Client: The target is TsaE, a tRNA threonylcarbamoyladenosine biosynthesis protein from Bacillota: MKIRANNLKDTEEIGRIIAKCLEKGTVICLDGDLGVGKTALTQFIAKEFGVEEYIVSPTFTIIKEYEGKLPFYHMDVYRIDSEDAMYDLGYDEYIYSEGVTIIEWSHLIKGILPEERVNIEIKRIDDDKREINFEGKGPVYEKIMGELINYENTVN

The starting design is a 63-residue minibinder: MKEKIKEFLRKMLEIFLKELKEYIEANGGDNITEEALIDFIEYHLSQIAESFKVFIYLERKKQ

Structure prediction before any mutation:
């Protein structure tokens, strides 16, 4: 499912919709070029989910923990050496937890991603506009798709 | 807004400098390459810029 975001307000609304669908054990995977809006979408999701701290991408530490309505885990795997290196960081403990995990650059660890997940790819259309592509599997994915369809029908 | 912007930028710079130090130590110390430093700087400045845009957007909504 593809959705256009013309500005930060649209990205915020999409993030708000996603945040309201999150459940224990949710995995959100974000992919797209540097500066396309992955961290911005993460910040909007986290804010709506009750995270009060500033979200910063954990580029060196790879994994950072926050507290929202549930434990909220932000991963940035841009600098990971291998999929196996993720296990040295305790990857399984986060992915199979009762928390919510958002992973930036998730394609770099595709072989170890859970089958039930939400895949979000952000593409730049121009300076301010983005195309956001949703794919995935599982109940949270289906819930997000249902809400995004309703959102598009309301604004159109 | 002025004081909140200063606090935000100070926090981002503190994080940037801490991560830069750790990155250098992990990637060769005194022998770190210019290529590695450029890659680090480009990535982190892009992240700070994106985060600043969101911060400004959200602060304007509180007014």
């Amino acid at each position: 499912m593809k959705i256009r975001a013309n500005n930060l307000k649209d990205t915020e609304e999409i993030g708000r919709i996603i945040a309201k669908c999150l459940e224990k054990g949710t995995v959100i995977c974000l992919d797209g070029d540097l500066g396309v809006g992955k961290t911005a979408l993460t910040q909007f999701i986290a804010k709506e989910f009750g995270v009060e701290e500033y979200i910063v991408s954990p580029t060196f530490t790879i994994i950072k923990e926050y507290e929202g309505k549930l434990p909220f885990y932000h991963m940035d795997v841009y600098r990971i050496d291998s999929e196996d290196a993720m296990y040295d960081l305790g990857y399984d403990e986060y992915i199979y937890s009762e928390g919510v995990t958002i992973i930036e650059w998730s394609h770099l660890i595709k072989g170890i991603l859970p089958e039930e997940r939400v895949n979000i790819e952000i593409k730049r259309i121009d300076d301010d506009k983005r195309e956001i592509n949703f794919e995935g599997k599982g109940p949270v994915y289906e819930k997000i798709m249902g809400e995004l369809i309703n959102y598009e029908n309301t604004v159109n | 807004m002025k004081e909140k912007i200063k606090e935000f930028l100070r926090k981002m710079l503190e994080i940037f400098l801490k991560e830069l130090k750790e990155y250098i130590e992990a990637n060769g110390g005194d022998n770190i390459t210019e290529e590695a430093l450029i890659d680090f700087i480009e990535y982190h400045l892009s992240q700070i810029a994106e985060s600043f845009k969101v911060f400004i957007y959200l602060e304007r909504k509180k007014q």

How does it sit?

Consultant: Two helices meet the target. The first runs along target Y54, V56, T59 and F60. On the second, binder Y43 nestles among target L34, Y78 and W105, binder E50 hydrogen-bonds to the backbone of target K38, T39 and A40, and binder V54, Y57 and L58 gather around target F44. All structures and outcomes here are computed predictions, plausible but untested by experiment.

Client: Binder E22 rests against target F60. Would E22M make the binder better?

Consultant: Probably, yes. M22 reaches both F60 and T61 in that target loop, and binder E19 gains hydrogen bonds to T61. A flexible, nonpolar side chain likely suits the aromatic ring better than a charged one. This candidate becomes the template, the design that further changes build on.

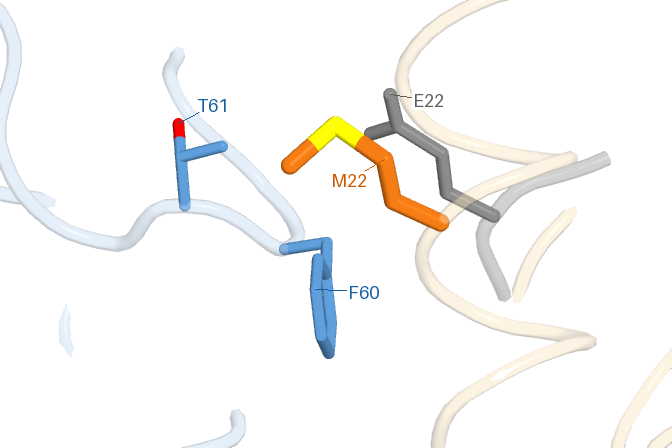
E22M beside target F60 and T61, with the old side chain gray, the new one orange and target residues blue. Each close-up shows one of several predicted models, with close polar atoms joined by dashes; the discussion ignores those that don't recur across predictions.

Client: Binder K61 forms a salt bridge with target E12. Any binding penalty from K61E?

Consultant: None predicted, and no bonus either. Two negative charges now sit close together, so the tolerance suggests that this bridge near the binder's end contributes little. The template keeps K61.

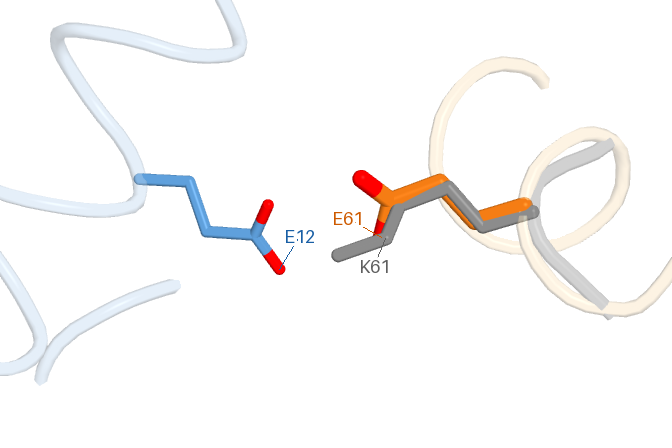
K61E beside target E12.

Client: Binder E19 hydrogen-bonds to the backbone of target F60 and T61, and to the T61 side chain. Does E19S give a better or a worse binder?

Consultant: A worse one, by prediction. Serine only grazes target F60, and binder M22 loses touch with target T61. It is probably too short to reach glutamate's partners.

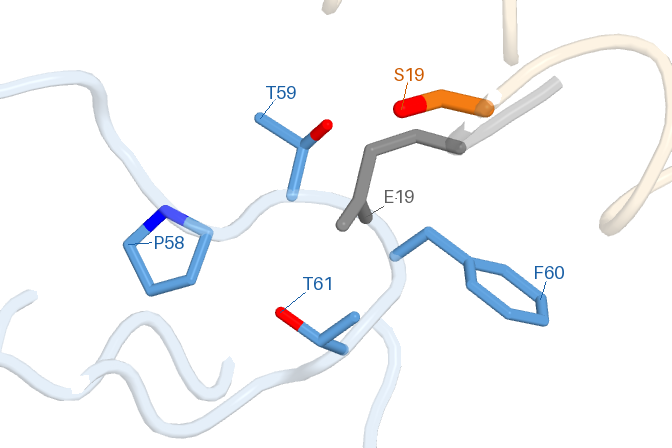
E19S at the target loop from P58 to T61.

Client: Binder Y57 lies against target L8, K9, E12 and F44, hydrogen-bonding to E12. Would Y57L improve things?

Consultant: Probably not; it looks worse. Leucine touches the same four residues but cannot form the hydrogen bond. Farther off, binder E19 and M22 lose packing against target T61, and binder E50 loses a bond to target G37. Either the local or the distant losses could be responsible.

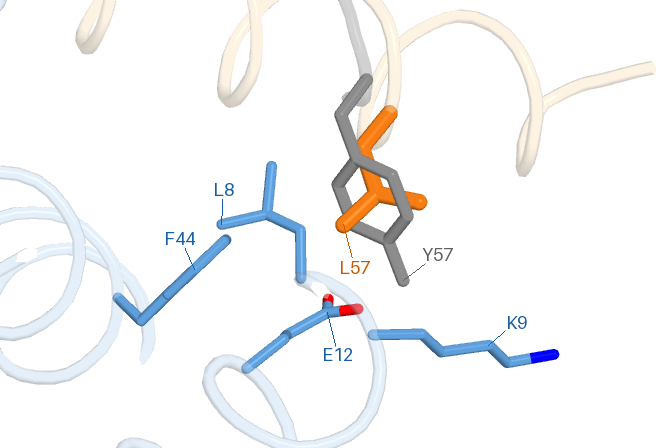
Y57L among target L8, K9, E12 and F44.

Client: Binder E14 has no lasting target contact, while binder Q47 hydrogen-bonds to target T39 and S57. Any penalty from E14K+Q47K?

Consultant: None; it's a predicted bonus. Binder K47 keeps the bond to target T39, still touches S57 and forms a salt bridge with target E104, despite the positive target K38 nearby. That bridge is a plausible cause, though the two changes are not assessed separately. Both enter the template.

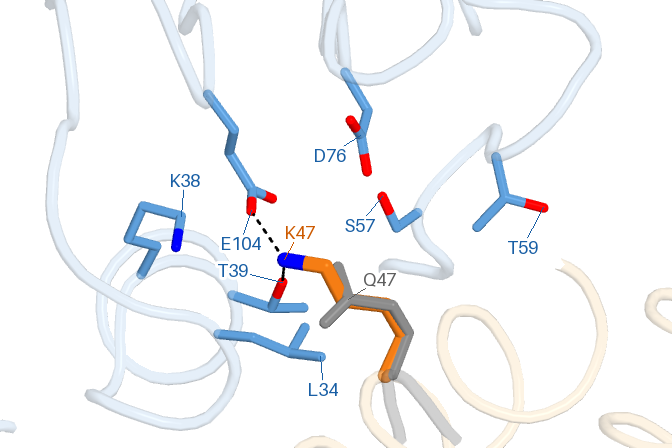
Q47K near target K38, T39, S57 and E104.

Client: Binder E19 now touches target P58 besides bonding to F60 and T61, and binder Y57 still bonds to target E12. Is E19W+Y57I better or worse?

Consultant: Far worse, the prediction says. It yields no reliable placement of the binder, so there are no contacts to interpret. Tryptophan may crowd the loop, and isoleucine lacks tyrosine's hydroxyl, but neither can be singled out.

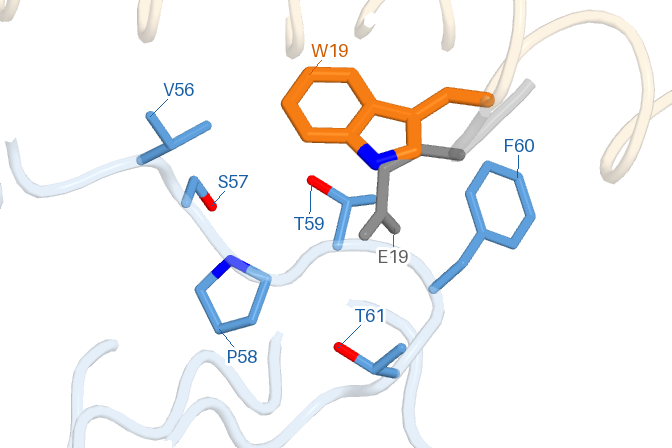
E19W with the target stretch from V56 to T61.

Client: Would E19Q+Y57L, at those same contacts with the target loop and target E12, make the binder better?

Consultant: Probably not; it looks much worse. Q19 keeps the loop hydrogen bonds and adds one to the target T59 backbone, though it packs less against T61. L57 loses the bond to target E12. Removing the charge at 19 may matter, but the contacts don't explain so large a drop.

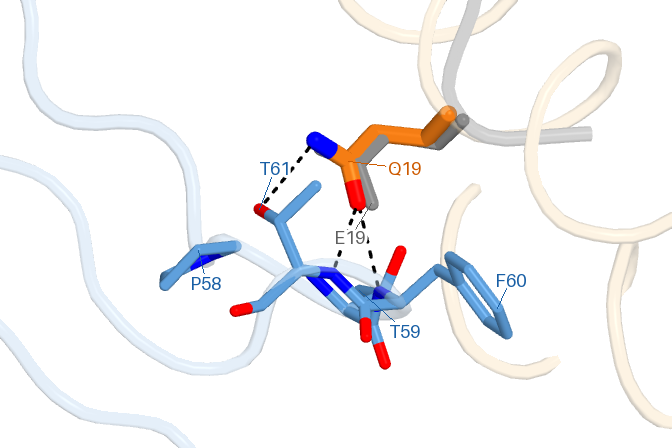
E19Q beside target P58, T59, F60 and T61.

Client: Binder F40 leans on target F60 and R79, and binder K61 pairs with target E12, near target R16. Any binding penalty from F40M+K61R?

Consultant: Yes, a large predicted penalty. Both new residues keep those partners, while binder E19 loses its bond to the target T61 side chain. An aromatic ring at 40 may support the loop better, but the blame can't be divided between the changes.

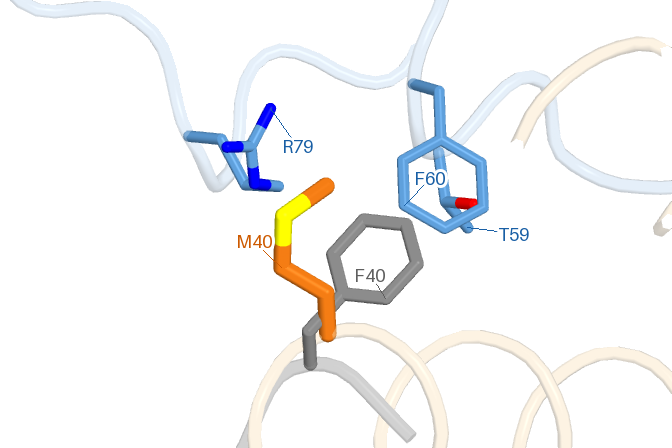
F40M near target T59, F60 and R79.

Client: Binder M12 sits against target Y54 and V56. Does M12Q turn this into a better or a worse binder?

Consultant: A better binder, as modelled. Q12 only brushes target Y54, I55 and V56, but binder E19 gains a bond to the target T59 backbone, and binder L58 meets target Y54. The local contacts don't explain the gain; perhaps the helices settle more comfortably. Q12 joins the template.

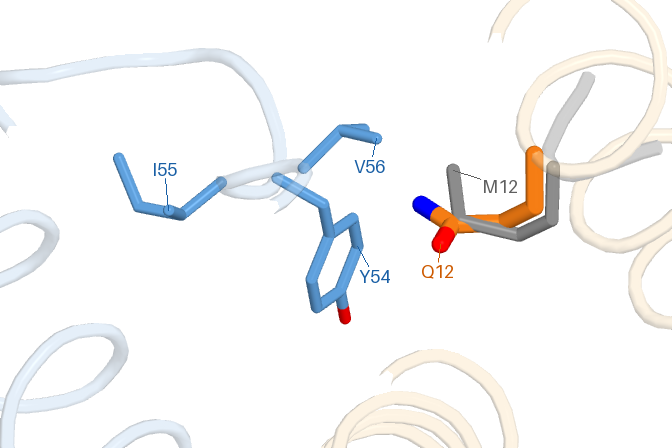
M12Q beside target Y54, I55 and V56.

Client: Binder H44 touches and hydrogen-bonds to target T59. Would H44D help?

Consultant: Probably not; it looks far worse. D44 keeps the bond and adds a salt bridge to target R79, while binder K47 gains one to target D76. However, binder E19 loses its target T59 bond and T61 packing, and binder F40 comes away from T59. The new charge pairs apparently cannot offset a poorer fit at the loop.

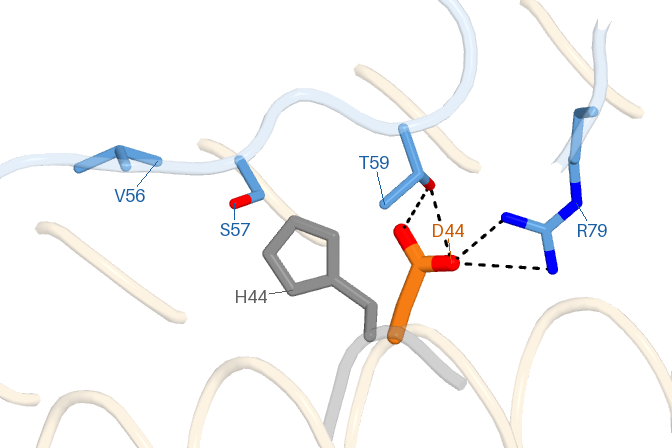
H44D near target V56, S57, T59 and R79.

Client: With binder H44 bonded to target T59 and binder Y57 to target E12, is there a penalty from H44D+Y57L?

Consultant: Yes, a heavy one is expected. The same two salt bridges appear, binder E19 again loosens its hold on the loop, and L57 lacks the bond to target E12. H44D alone causes a large drop, so it could account for this one.

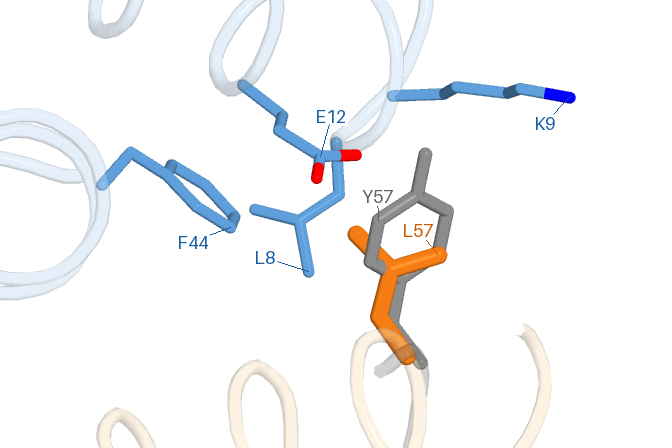
Y57L facing target L8, K9, E12 and F44.

Client: Binder Q12 only skims target Y54, I55 and V56. Is the binder better or worse with Q12H?

Consultant: Predicted to be worse. Histidine settles against target V56, but binder F8 loses contact with target Y54. Methionine and histidine both pack more than glutamine and fare worse, suggesting that close contact here compromises the fit nearby.

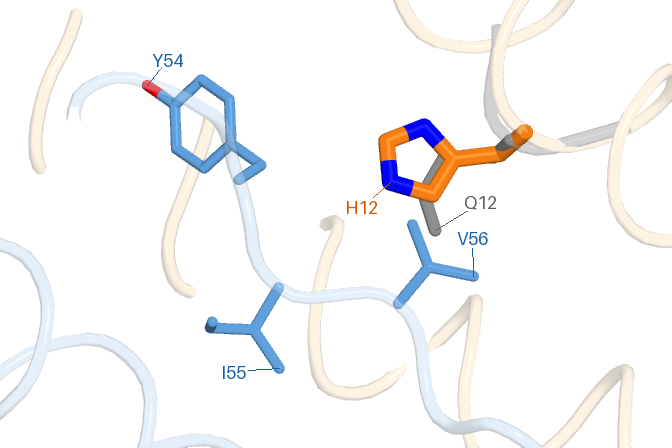
Q12H beside target Y54, I55 and V56.

Client: Binder E19 bonds to target T59, F60 and T61, and binder F40 touches target T59, F60 and R79. Would E19T+F40Y be an improvement?

Consultant: Probably not; it looks much worse. T19 hardly reaches the loop, and Y40 keeps target F60 and R79 but loses T59. The vanished hydrogen bonds at 19 are a likely cause, although this pair alone cannot establish that.

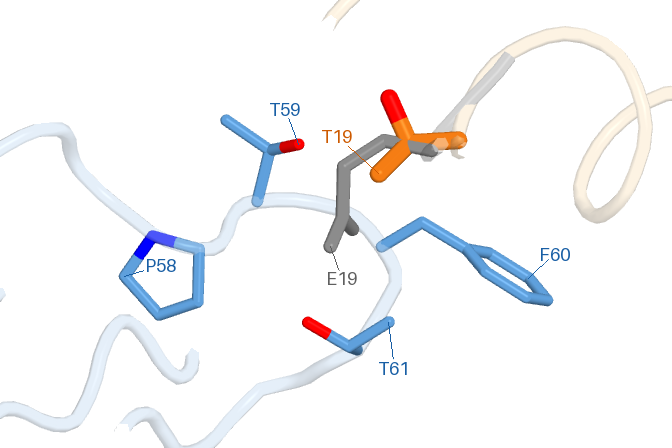
E19T at the target loop from P58 to T61.

Client: Binder E19 holds that loop, while binder E50 bonds to the target backbone from G37 to A40. Any penalty from E19N+E50V?

Consultant: Yes, a large one in the prediction. N19 merely touches target F60, and V50 only target A40. Both hydrogen-bond networks disappear, presumably because asparagine is too short and valine's side chain cannot accept such bonds. Their separate costs are unknown.

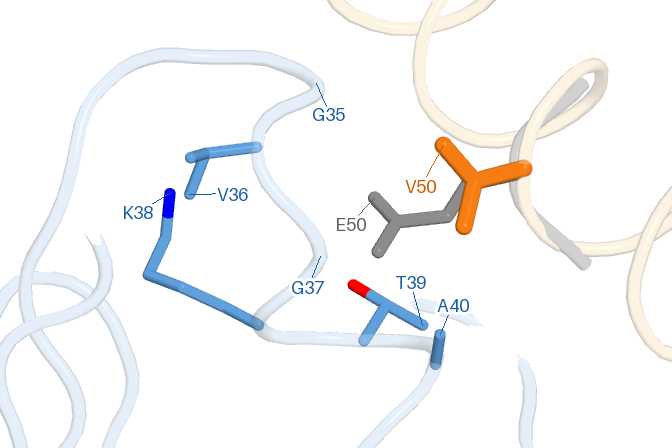
E50V beside the target stretch from G35 to A40.

Client: Binder F40 lies against target T59, F60 and R79. Does F40W make a better or a worse binder?

Consultant: A worse binder is expected. Tryptophan keeps all three partners and even adds a hydrogen bond to target T59, so the contacts don't explain the result. Its double ring may simply be too bulky.

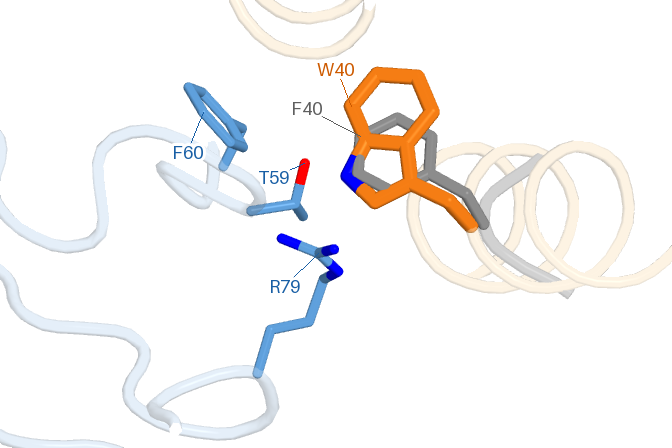
F40W among target T59, F60 and R79.

Client: Would F40Y alone, against those same three target residues, make the binder better?

Consultant: Probably not; it looks unchanged. Tyrosine preserves the packing and adds a hydrogen bond to target T59 with no evident benefit. A single six-membered ring seems to fit, which points to E19T as the main problem in E19T+F40Y. The template keeps F40.

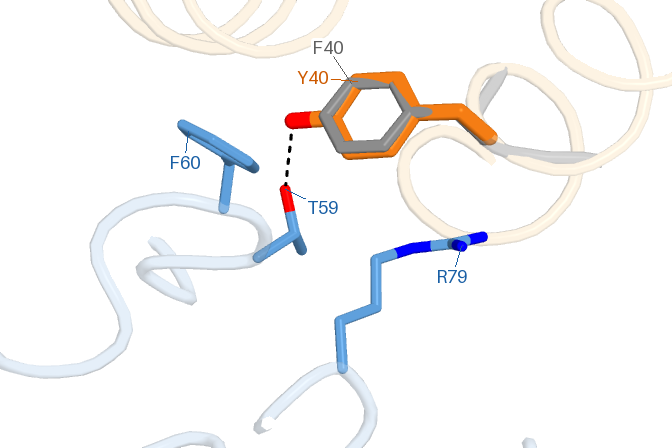
F40Y among target T59, F60 and R79.

Client: Binder E19 spans the target loop from P58 to T61. Any binding penalty from E19G?

Consultant: Yes, a severe computed penalty. Glycine makes none of the loop hydrogen bonds, and binder M22 and A26 lose target T61 and F60, respectively. As with serine, lost reach is the likely reason, and glycine may also destabilize the helix.

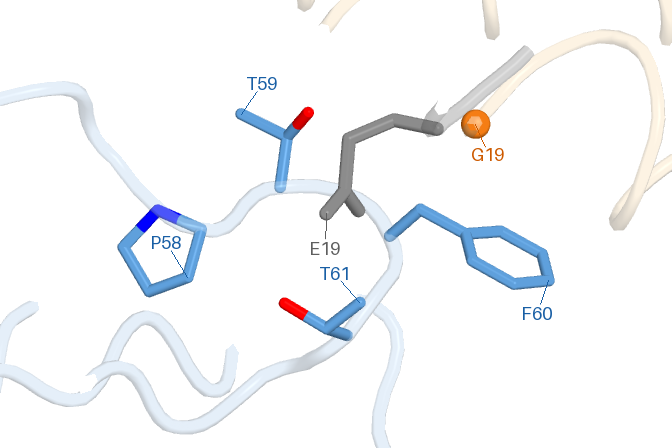
E19G beside target P58, T59, F60 and T61.

Client: Binder Y57 still touches target L8, K9 and F44 and bonds to target E12. On the present template, is Y57L better or worse?

Consultant: Neither; it is predicted to stay comparable. Leucine keeps target L8, K9 and F44 and gives up E12. Unlike on the earlier template, no distant contacts are lost, so its cost seems to depend on the rest of the interface. Y57 stays.

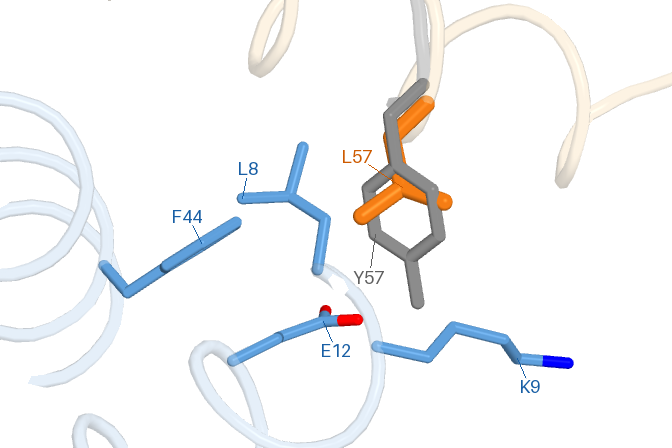
Y57L with target L8, K9, E12 and F44.

Client: Which design comes out best overall?

Consultant: The one carrying M12Q+E14K+E22M+Q47K, which is predicted to be far better than the start and has a confidently modelled interface. Its sequence is: MKEKIKEFLRKQLKIFLKELKMYIEANGGDNITEEALIDFIEYHLSKIAESFKVFIYLERKKQ

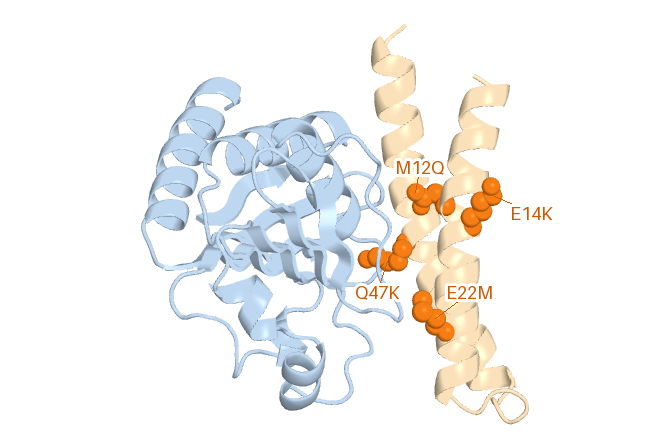
The whole final complex, with the target pale blue, the binder pale orange and side chains that differ from the start as orange spheres.

Client: What does this target want from a binder?

Consultant: The predictions favor a close fit to the target loop from P58 to T61. On the binder, that means glutamate at 19 to reach the loop's backbone, nonpolar methionine at 22, phenylalanine or tyrosine at 40, and histidine over aspartate at 44. They also favor a lightly touching glutamine at 12, and lysine at 47 near target E104, though that lysine is only assessed alongside E14K.

Binder E50 supplies a second set of bonds to the target backbone, and binder Y43 combines aromatic packing with bonds to target D76 and W105. Both look worth keeping, although no candidate isolates either. Binder V54, Y57 and L58 give hydrophobic cover to target F44, with tyrosine the safer choice at 57, while position 61 tolerates a charge reversal.

The predictions argue against short side chains at 19, tryptophan at 40, histidine at 12, and extra salt bridges gained at the expense of the fit to the loop.